The target is a ribosomal protein S18 acetylase RimI-like enzyme from Eubacteriales, possibly a single domain of it.

Target sequence: MIEYKNLDREIIREISEVYVKAFNCEPWNDKWTIECASKRISQMINCEGFNGLVAFDEEKLVGMILGSIEYYYDAVLFQIKELCVDPKIKGAGIGSKLLSEFITRLKAKGIDRVILLTLKTNETEGFYKKHGFKTFENMIMMGKEI

Starting antibody Fv, numbered sequentially along each chain: VH: QVQLQQSGAELVRPGTSVKISCKASGYGVTLYDIGWVKQRPGHGLEWIGDISLYNGATNYNEKFKGKATLTADTSSSTAYMQLSSLTSEDSAVYFCATLQSRANYWGQGTTLTVSS VL: DIQMTQSSSSFSVSLGDRTTITCKASEDIIQLLAWFQQKPGNAPRLLISGATYLKTGVPSRFSGSGSGKDYTLSITSLQTEDVATYYCQQEFSEKLTFGGGTKLEIK

Predicted structure:
Amino acid sequence: MIEYKNLDREIIREISEVYVKAFNCEPWNDKWTIECASKRISQMINCEGFNGLVAFDEEKLVGMILGSIEYYYDAVLFQIKELCVDPKIKGAGIGSKLLSEFITRLKAKGIDRVILLTLKTNETEGFYKKHGFKTFENMIMMGKEI
Amino acid sequence: QVQLQQSGAELVRPGTSVKISCKASGYGVTLYDIGWVKQRPGHGLEWIGDISLYNGATNYNEKFKGKATLTADTSSSTAYMQLSSLTSEDSAVYFCATLQSRANYWGQGTTLTVSS
Amino acid sequence: DIQMTQSSSSFSVSLGDRTTITCKASEDIIQLLAWFQQKPGNAPRLLISGATYLKTGVPSRFSGSGSGKDYTLSITSLQTEDVATYYCQQEFSEKLTFGGGTKLEIK
Repeated sequence: MIEYKNLDREIIREISEVYVKAFNCEPWNDKWTIECASKRISQMINCEGFNGLVAFDEEKLVGMILGSIEYYYDAVLFQIKELCVDPKIKGAGIGSKLLSEFITRLKAKGIDRVILLTLKTNETEGFYKKHGFKTFENMIMMGKEI
Repeated sequence: QVQLQQSGAELVRPGTSVKISCKASGYGVTLYDIGWVKQRPGHGLEWIGDISLYNGATNYNEKFKGKATLTADTSSSTAYMQLSSLTSEDSAVYFCATLQSRANYWGQGTTLTVSS
Repeated sequence: DIQMTQSSSSFSVSLGDRTTITCKASEDIIQLLAWFQQKPGNAPRLLISGATYLKTGVPSRFSGSGSGKDYTLSITSLQTEDVATYYCQQEFSEKLTFGGGTKLEIK
């Protein structure tokens, strides 16, 4: 039985375990350590306007979503920063259920716009399009080594 | 509910090896990693390492590499720890536990005595 | 490795008293700290995780606090069943480490 709970500092280690497993696999293929993941999750929790949700199968954490409020000139919107599911349970629809439940909770808080950045692949972009997201074709992400 | 049942006490001679088992039972046990902890009389707790009941992946405390070998039989949800080249410093109570879970389950402990 | 130091190895306390146990980490562990209770002959029992989050079924007289490197377990109105050894554990590093333990005894 899957249960949803608000994401808080109690479970950062458990979140970090799932985070490392998920993002060190395809399609992301990152090199996260538990320490790095824990610092990132702690940083996000400390951001103004933070909100997050976790999924448990009994007492085992199996998925998470989090982000923070962004103030724009014409809206208060929410930027999703992370969404991941334990690779062991991929295909059980947990990611879709987490996203849907999270959006419902954000809407109840008066948030009516949600944005995110993700990899441009059929799987990742298709997942969000299925949930009503539209790609901003006129936007890009740019970086510079310094 | 998850339960962890460890094998019984062991009395062994120096220089031999021993294998301690930890059988996990209950709902969703394959989602858990099994950690191993050493406790010597009058000393604190030391983490030895952990092993996934899903795929057998291990993570070791460097201090115990070469001393402890963690394996798992995923079909029976049983984790094993083999301790090699035993000395009197290996005499301890050894616990298995789900250390990185909010539902922190512990085995009952296995007493190992290494004596000539 | 992250070293966890519990400065007192034992306390003698009276029933009903308030007691505090301290734990110092060698580096900032961002509140990724657990407290365990262990009675003789038993496995440790998780009391608190995330420095301050009391586990279900643990009496409300237990509480945790702290941040950075410095953490405290408090027991108000000590009961006979609280006589035990208490360990802190950091969960920040891949390598989990425990404090040396603090034994509570009744005067």

All structures and effects on binding described here are computer predictions, not laboratory measurements.

What happens on mutating VH tyrosine 54 to tryptophan, VH glutamine 100 to aspartate and VL glutamate 91 to glutamine? The first rests against target Lys88, the other two against target Arg13.

Predicted binding is stronger, and this design becomes the baseline. VH Trp54 and VL Gln91 keep their predecessors' contacts, while VH Asp100, in CDR-H3, forms a salt bridge with target Lys60. That pairing may outweigh repulsion from target Glu14 and Glu17, though no mutation is tested alone.

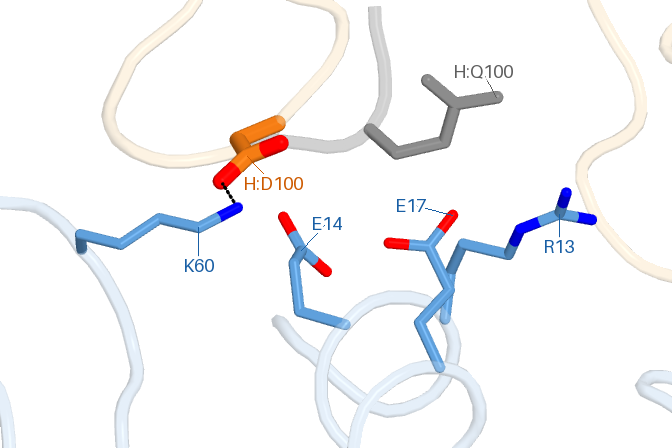
VH glutamine 100 to aspartate near target Arg13, Glu14, Glu17 and Lys60, with old side chains gray, new ones orange and target residues blue. Only one of the repeated predictions is pictured each time, with dashes for its possible hydrogen bonds; the text counts only contacts that most of the models share.

How about VH glycine 28 to asparagine with VH arginine 102 to serine? The glycine has no steady contact; the arginine lies against target Phe56, near the similarly charged Lys5.

Predicted affinity is about the same, so the baseline stays. VH Asn28 hydrogen-bonds to target Asp57, and VH Ser102 to target Glu14 and Glu59 through backbone atoms. These bonds bring no evident gain.

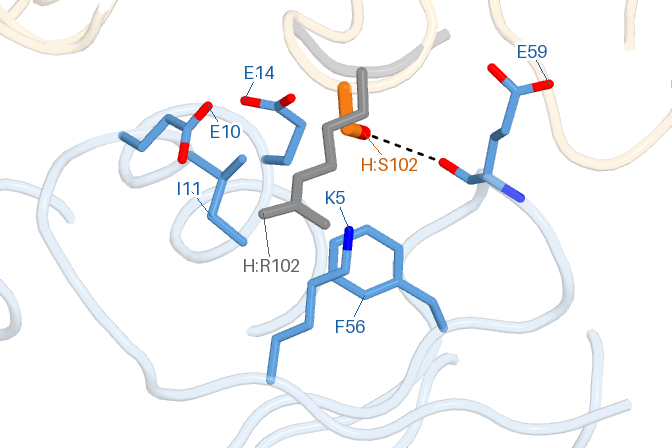
VH arginine 102 to serine, with target Lys5, Glu14, Phe56 and Glu59.

What follows from VH tyrosine 27 to phenylalanine, VL glycine 50 to threonine and VL tyrosine 53 to phenylalanine? VH Tyr27 touches target Glu58. In CDR-L2, VL Gly50 grazes the target's Asp8–Glu10 loop, which VL Tyr53 covers.

Computed binding goes down, and the design is dropped. VL Thr50 adds a hydrogen bond to the backbone of target Glu10, but VL Phe53 loses target Asp8. The missing hydroxyl may matter on this charged loop.

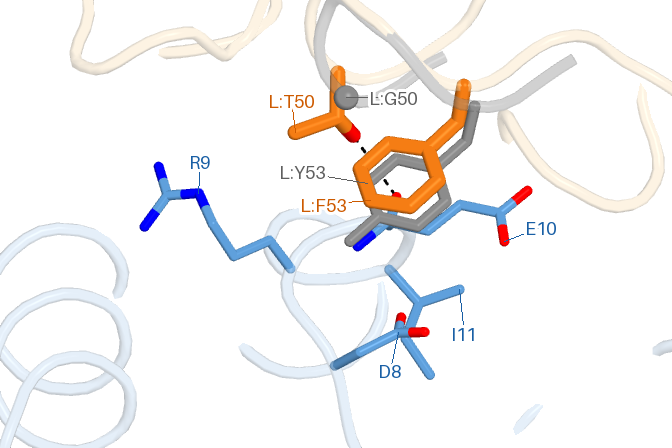
VL tyrosine 53 to phenylalanine and glycine 50 to threonine, with target Asp8, Arg9, Glu10 and Ile11.

Consider VH tyrosine 27 to arginine, VH leucine 31 to histidine and VL leucine 96 to tyrosine. The originals respectively touch target Glu58, contact target Lys60 and Lys88, and brush target Arg13. What changes?

The set is predicted to be harmless, but is not kept. VH Arg27 finds no steady partner, VH His31 loses the backbone hydrogen bond to target Lys88, and VL Tyr96 settles against target Arg13. Losses and gains may cancel.

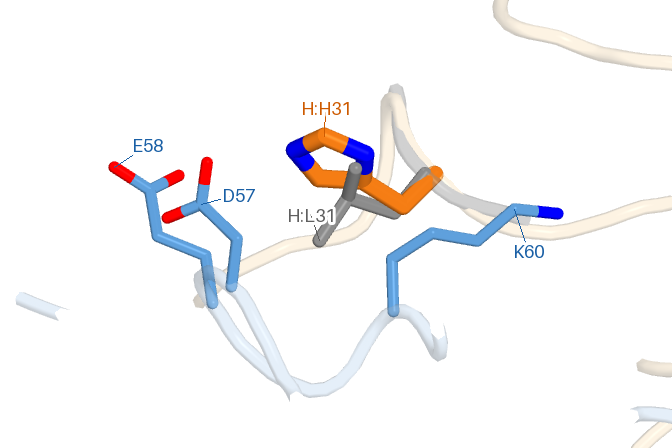
VH leucine 31 to histidine near target Asp57, Glu58 and Lys60, with the old binder overlaid on the new pose.

What about three VH mutations: tyrosine 27 to serine, arginine 102 to glutamate and tyrosine 105 to phenylalanine? The old residues meet target Glu58, Phe56 and Glu59, the last through a hydrogen bond.

Predicted affinity falls sharply, and the design is discarded. The model cannot place the antibody reliably, so explanations are tentative: VH Glu102 would add negative charge near target Glu14 and Glu59, and phenylalanine has no hydroxyl to offer.

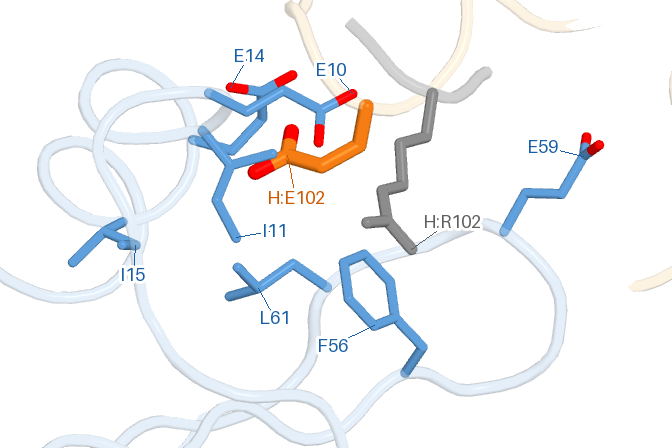
VH arginine 102 to glutamate, overlaid on the baseline's pose, with target Glu14, Phe56 and Glu59.

How does VH alanine 103 to histidine fare alongside VL phenylalanine 92 to histidine? The alanine skims target Glu59; the phenylalanine, in CDR-L3, lies on Glu35, Ser38 and Lys39 of a target helix.

The pair is predicted to be very harmful and is dropped. No dependable binding arrangement emerges. A smaller, polar ring may cover the helix poorly, or VH His103 may crowd its site.

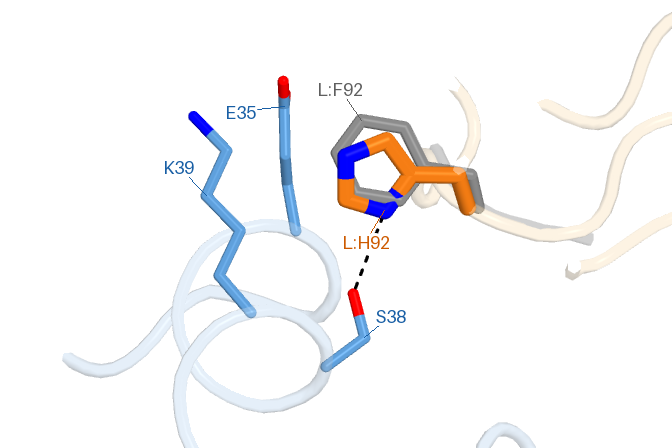
VL phenylalanine 92 to histidine, with target Glu35, Ser38 and Lys39.

What comes of VH tyrosine 27 to methionine and VL serine 49 to arginine? The tyrosine touches target Glu58, and the framework serine barely reaches target Glu10.

Computed binding holds roughly level, and the baseline stands. VH Met27 keeps its contact. VL Arg49 gains a salt bridge with target Glu14, but VH Asp100 loses its own with target Lys60, perhaps an even trade.

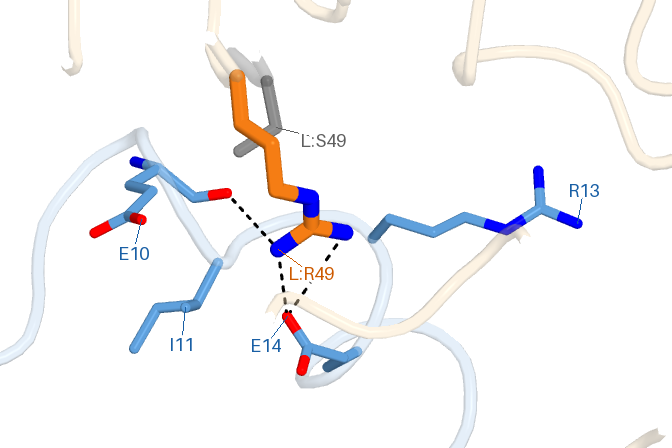
VL serine 49 to arginine, with target Glu10, Ile11, Arg13 and Glu14.

Suppose the mutations are VH threonine 30 to glutamine and VL tyrosine 53 to asparagine. The threonine grazes target Lys88, while the tyrosine spans target Asp8, Arg9 and Glu10. What results?

Predicted binding is much weaker, and neither is kept. VH Gln30 has no steady contact, and VL Asn53 reaches only target Glu10. The short amide probably cannot replace the ring's broad coverage.

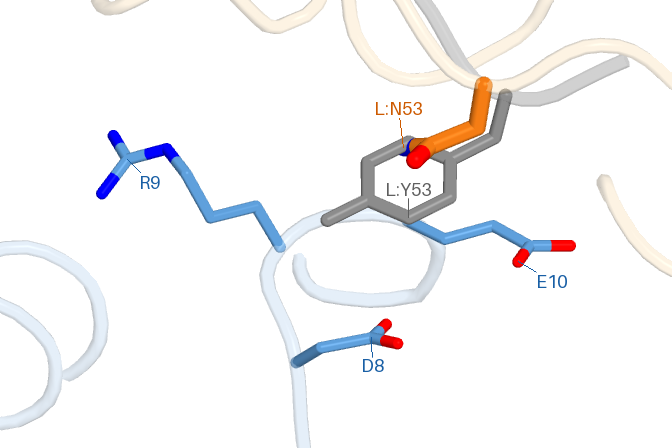
VL tyrosine 53 to asparagine, with target Asp8, Arg9 and Glu10.

What is the effect of VH tryptophan 54 to threonine with VL isoleucine 30 to aspartate? The tryptophan lies against target Lys88, the isoleucine against target Ser38 and Lys39.

The design is predicted to weaken binding greatly and is set aside. Its placement on the target is uncertain. Both mutations remove nonpolar surface, which may suit the lysines' hydrocarbon stems better than small polar groups do.

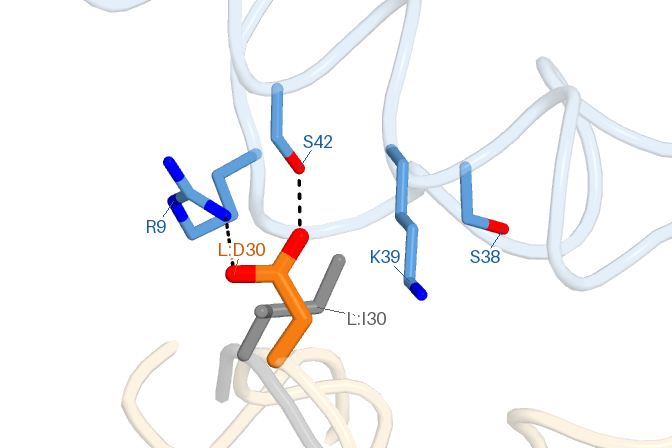
VL isoleucine 30 to aspartate, with target Arg9, Ser38, Lys39 and Ser42.

What if VH glycine 28 to asparagine is paired with VL glutamate 94 to glutamine? The glycine lacks a steady partner; the glutamate's backbone hydrogen-bonds to target Glu35.

Predicted affinity rises, making this the new baseline. VH Asn28 only brushes target Asp57, while VL Gln94 keeps the backbone bond. Removing a negative charge beside target Glu35 plausibly helps, although the mutation is not isolated.

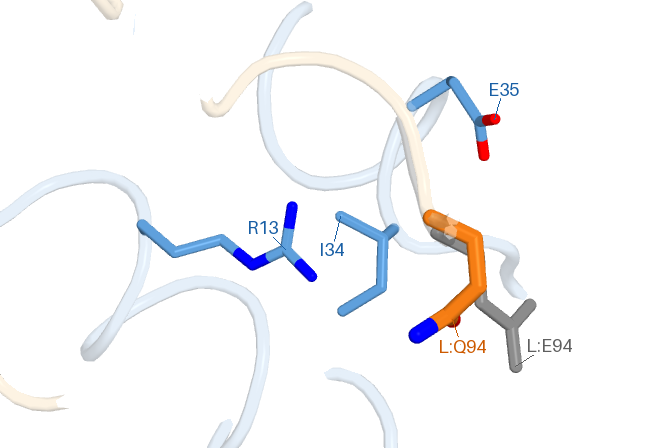
VL glutamate 94 to glutamine, with target Arg13, Ile34 and Glu35.

How do VL tyrosine 53 to histidine, lysine 55 to arginine and leucine 96 to phenylalanine perform? The originals respectively cover target Asp8–Glu10, form a salt bridge with target Glu10 and graze target Arg13.

Computed binding goes down steeply, so the baseline remains. VL Arg55 retains the salt bridge and VL Phe96 leans on target Arg13, but VL His53 contacts only target Glu10. Reduced coverage of the loop is again a likely cost.

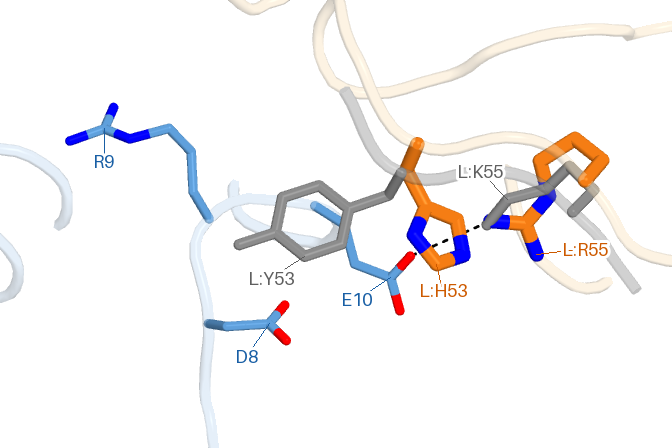
VL tyrosine 53 to histidine and lysine 55 to arginine, with target Asp8, Arg9 and Glu10.

What about VH aspartate 100 to tyrosine, VH serine 101 to arginine and VL serine 93 to asparagine? The aspartate pairs with target Lys60. The VH serine hydrogen-bonds to target Glu14; the VL serine bonds to target Arg13 through its backbone and touches Glu35.

These mutations are predicted to be harmful and are dropped. VH Arg101 gains a salt bridge with target Glu10, but VH Tyr100 cannot form one with target Lys60. VL Asn93 and Gln94 also lose contact with target Glu35. Together the losses may outweigh the gain.

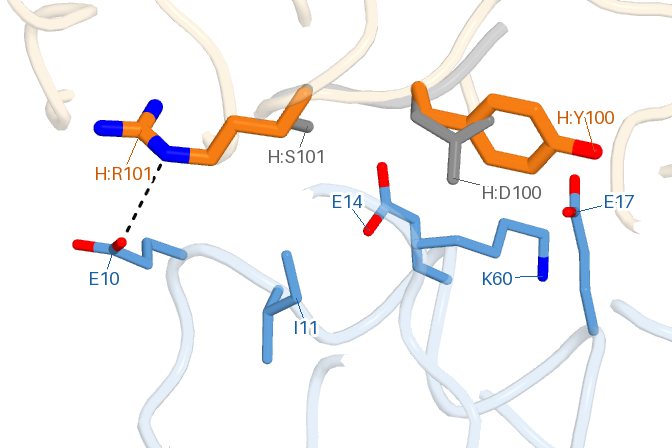
VH serine 101 to arginine and aspartate 100 to tyrosine, with target Glu10, Glu14, Glu17 and Lys60.

Take VL glutamine 31 to tyrosine, serine 93 to arginine and glutamine 94 to aspartate. The old residues hydrogen-bond to target Arg9, Arg13 and Glu35, respectively. How does binding respond?

Predicted affinity falls a long way, and the baseline is retained. VL Arg93 forms a salt bridge with target Glu35, but VL Tyr31 loses the bond to target Arg9, and VL Asp94 shifts to target Ile34. Lost bonds and restored negative charge near target Glu35 may be responsible.

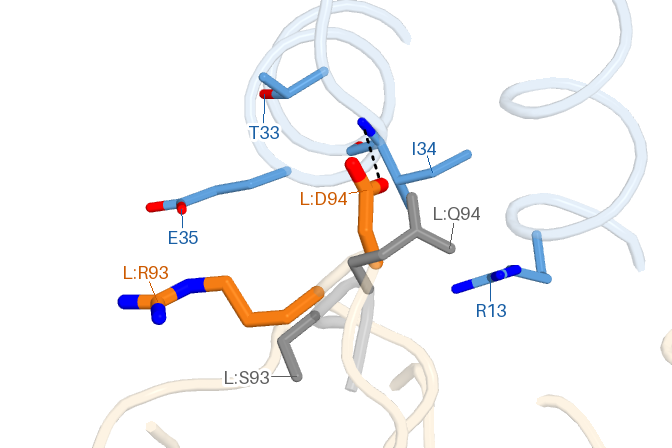
VL serine 93 to arginine and glutamine 94 to aspartate, with target Arg13, Ile34 and Glu35.

What happens with VH arginine 102 to serine, VH tyrosine 105 to histidine and VL lysine 95 to threonine? The arginine now pairs with target Glu3 and touches Phe56, the tyrosine hydrogen-bonds to target Glu59, and the lysine has no steady contact.

The combination is predicted to strengthen binding and becomes the baseline. VH Ser102 trades the salt bridge for backbone-mediated bonds to target Glu14 and Glu59. VH His105 preserves its hydrogen bond, and VL Thr95 makes no lasting contact. The same serine appeared in an earlier neutral design, so the source of the gain is unclear.

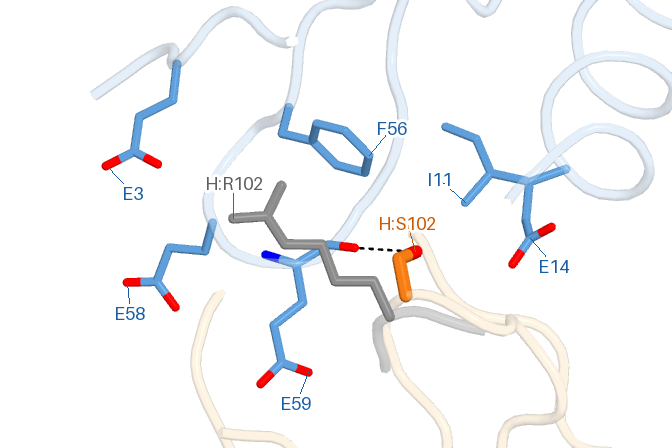
VH arginine 102 to serine, with target Glu3, Glu14, Phe56 and Glu59.

How about VH asparagine 28 to leucine, VH aspartate 100 to alanine and VL phenylalanine 92 to tryptophan? These positions currently provide a hydrogen bond to target Asp57, the salt bridge to target Lys60 and cover for target Glu35, Ser38 and Lys39.

Computed binding drops heavily, and the design is discarded. The model finds no trustworthy complex. Two polar interactions become impossible, and tryptophan may be too bulky against the helix.

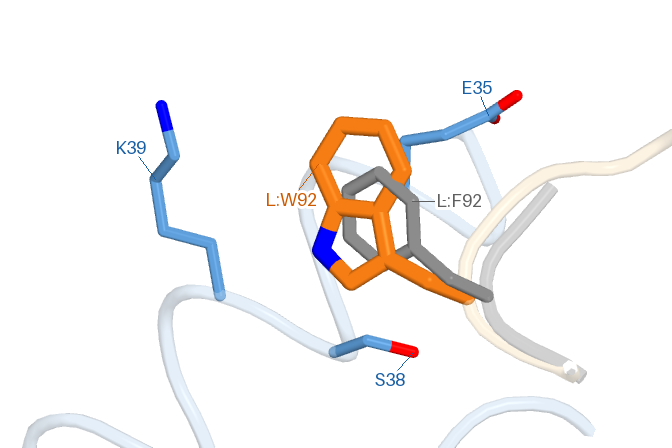
VL phenylalanine 92 to tryptophan, with target Glu35, Ser38 and Lys39.

What follows from VH threonine 30 to valine, VL serine 93 to tryptophan and VL leucine 96 to phenylalanine? The threonine skims target Lys88, the serine's backbone bonds to target Arg13, and the leucine grazes that same arginine.

Predicted binding is far weaker, leaving the baseline in place. VL Trp93 and Phe96 add contact with target Glu35 and Arg13, yet VL Leu32 loses target Arg13 and VH Leu31 loses its bond to target Lys88. Crowding is possible, but the contacts do not clearly explain so large a fall.

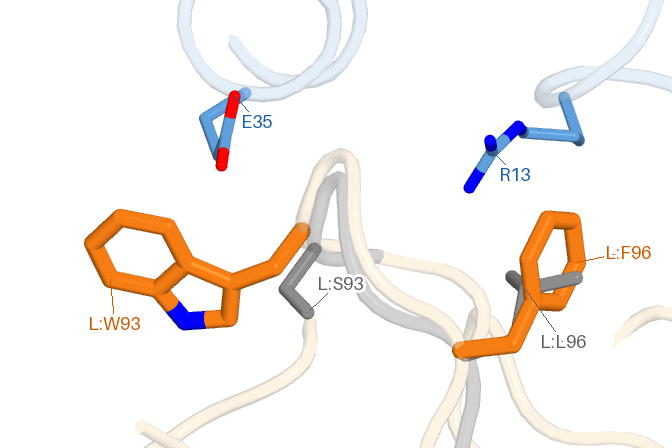
VL serine 93 to tryptophan and leucine 96 to phenylalanine, with target Arg13 and Glu35.

The best design carries VH Asn28, Trp54, Asp100, Ser102 and His105 with VL Gln91, Gln94 and Thr95. It is predicted to bind far more strongly than the starting antibody, with a confidently modelled interface.

Final sequence: VH: QVQLQQSGAELVRPGTSVKISCKASGYNVTLYDIGWVKQRPGHGLEWIGDISLWNGATNYNEKFKGKATLTADTSSSTAYMQLSSLTSEDSAVYFCATLDSSANHWGQGTTLTVSS VL: DIQMTQSSSSFSVSLGDRTTITCKASEDIIQLLAWFQQKPGNAPRLLISGATYLKTGVPSRFSGSGSGKDYTLSITSLQTEDVATYYCQQQFSQTLTFGGGTKLEIK

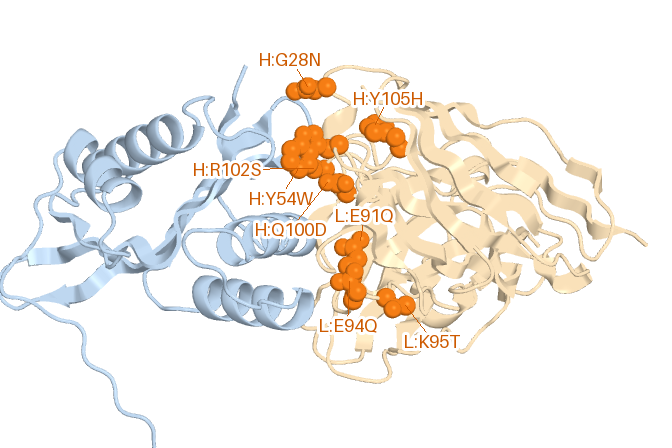
The final complex, with the target pale blue, the binder pale orange and side chains that differ from the start as orange spheres.

Although mutations were always tested in groups, the predictions favor a consistent pattern. On VL, they favor Tyr53 across the target's Asp8–Glu10 loop, a positive residue at 55 facing target Glu10, and nonpolar Ile30 and Phe92 against target Ser38 and Lys39. Near target Arg13 and Glu35, they favor neutral glutamines at VL 91 and 94 and a small serine at VL 93.

On VH, they favor Asp100 opposite target Lys60, an aromatic ring at 54 against target Lys88, and polar residues at 28, 101, 102 and 105 bonding to target Asp57, Glu14 and Glu59. VH 27 tolerates some variety. The predictions argue against replacing VL Tyr53 or Phe92, enlarging VL Ser93, putting an acid at VL 94 or VH 102, and assuming that an extra salt bridge will help when existing contacts are lost.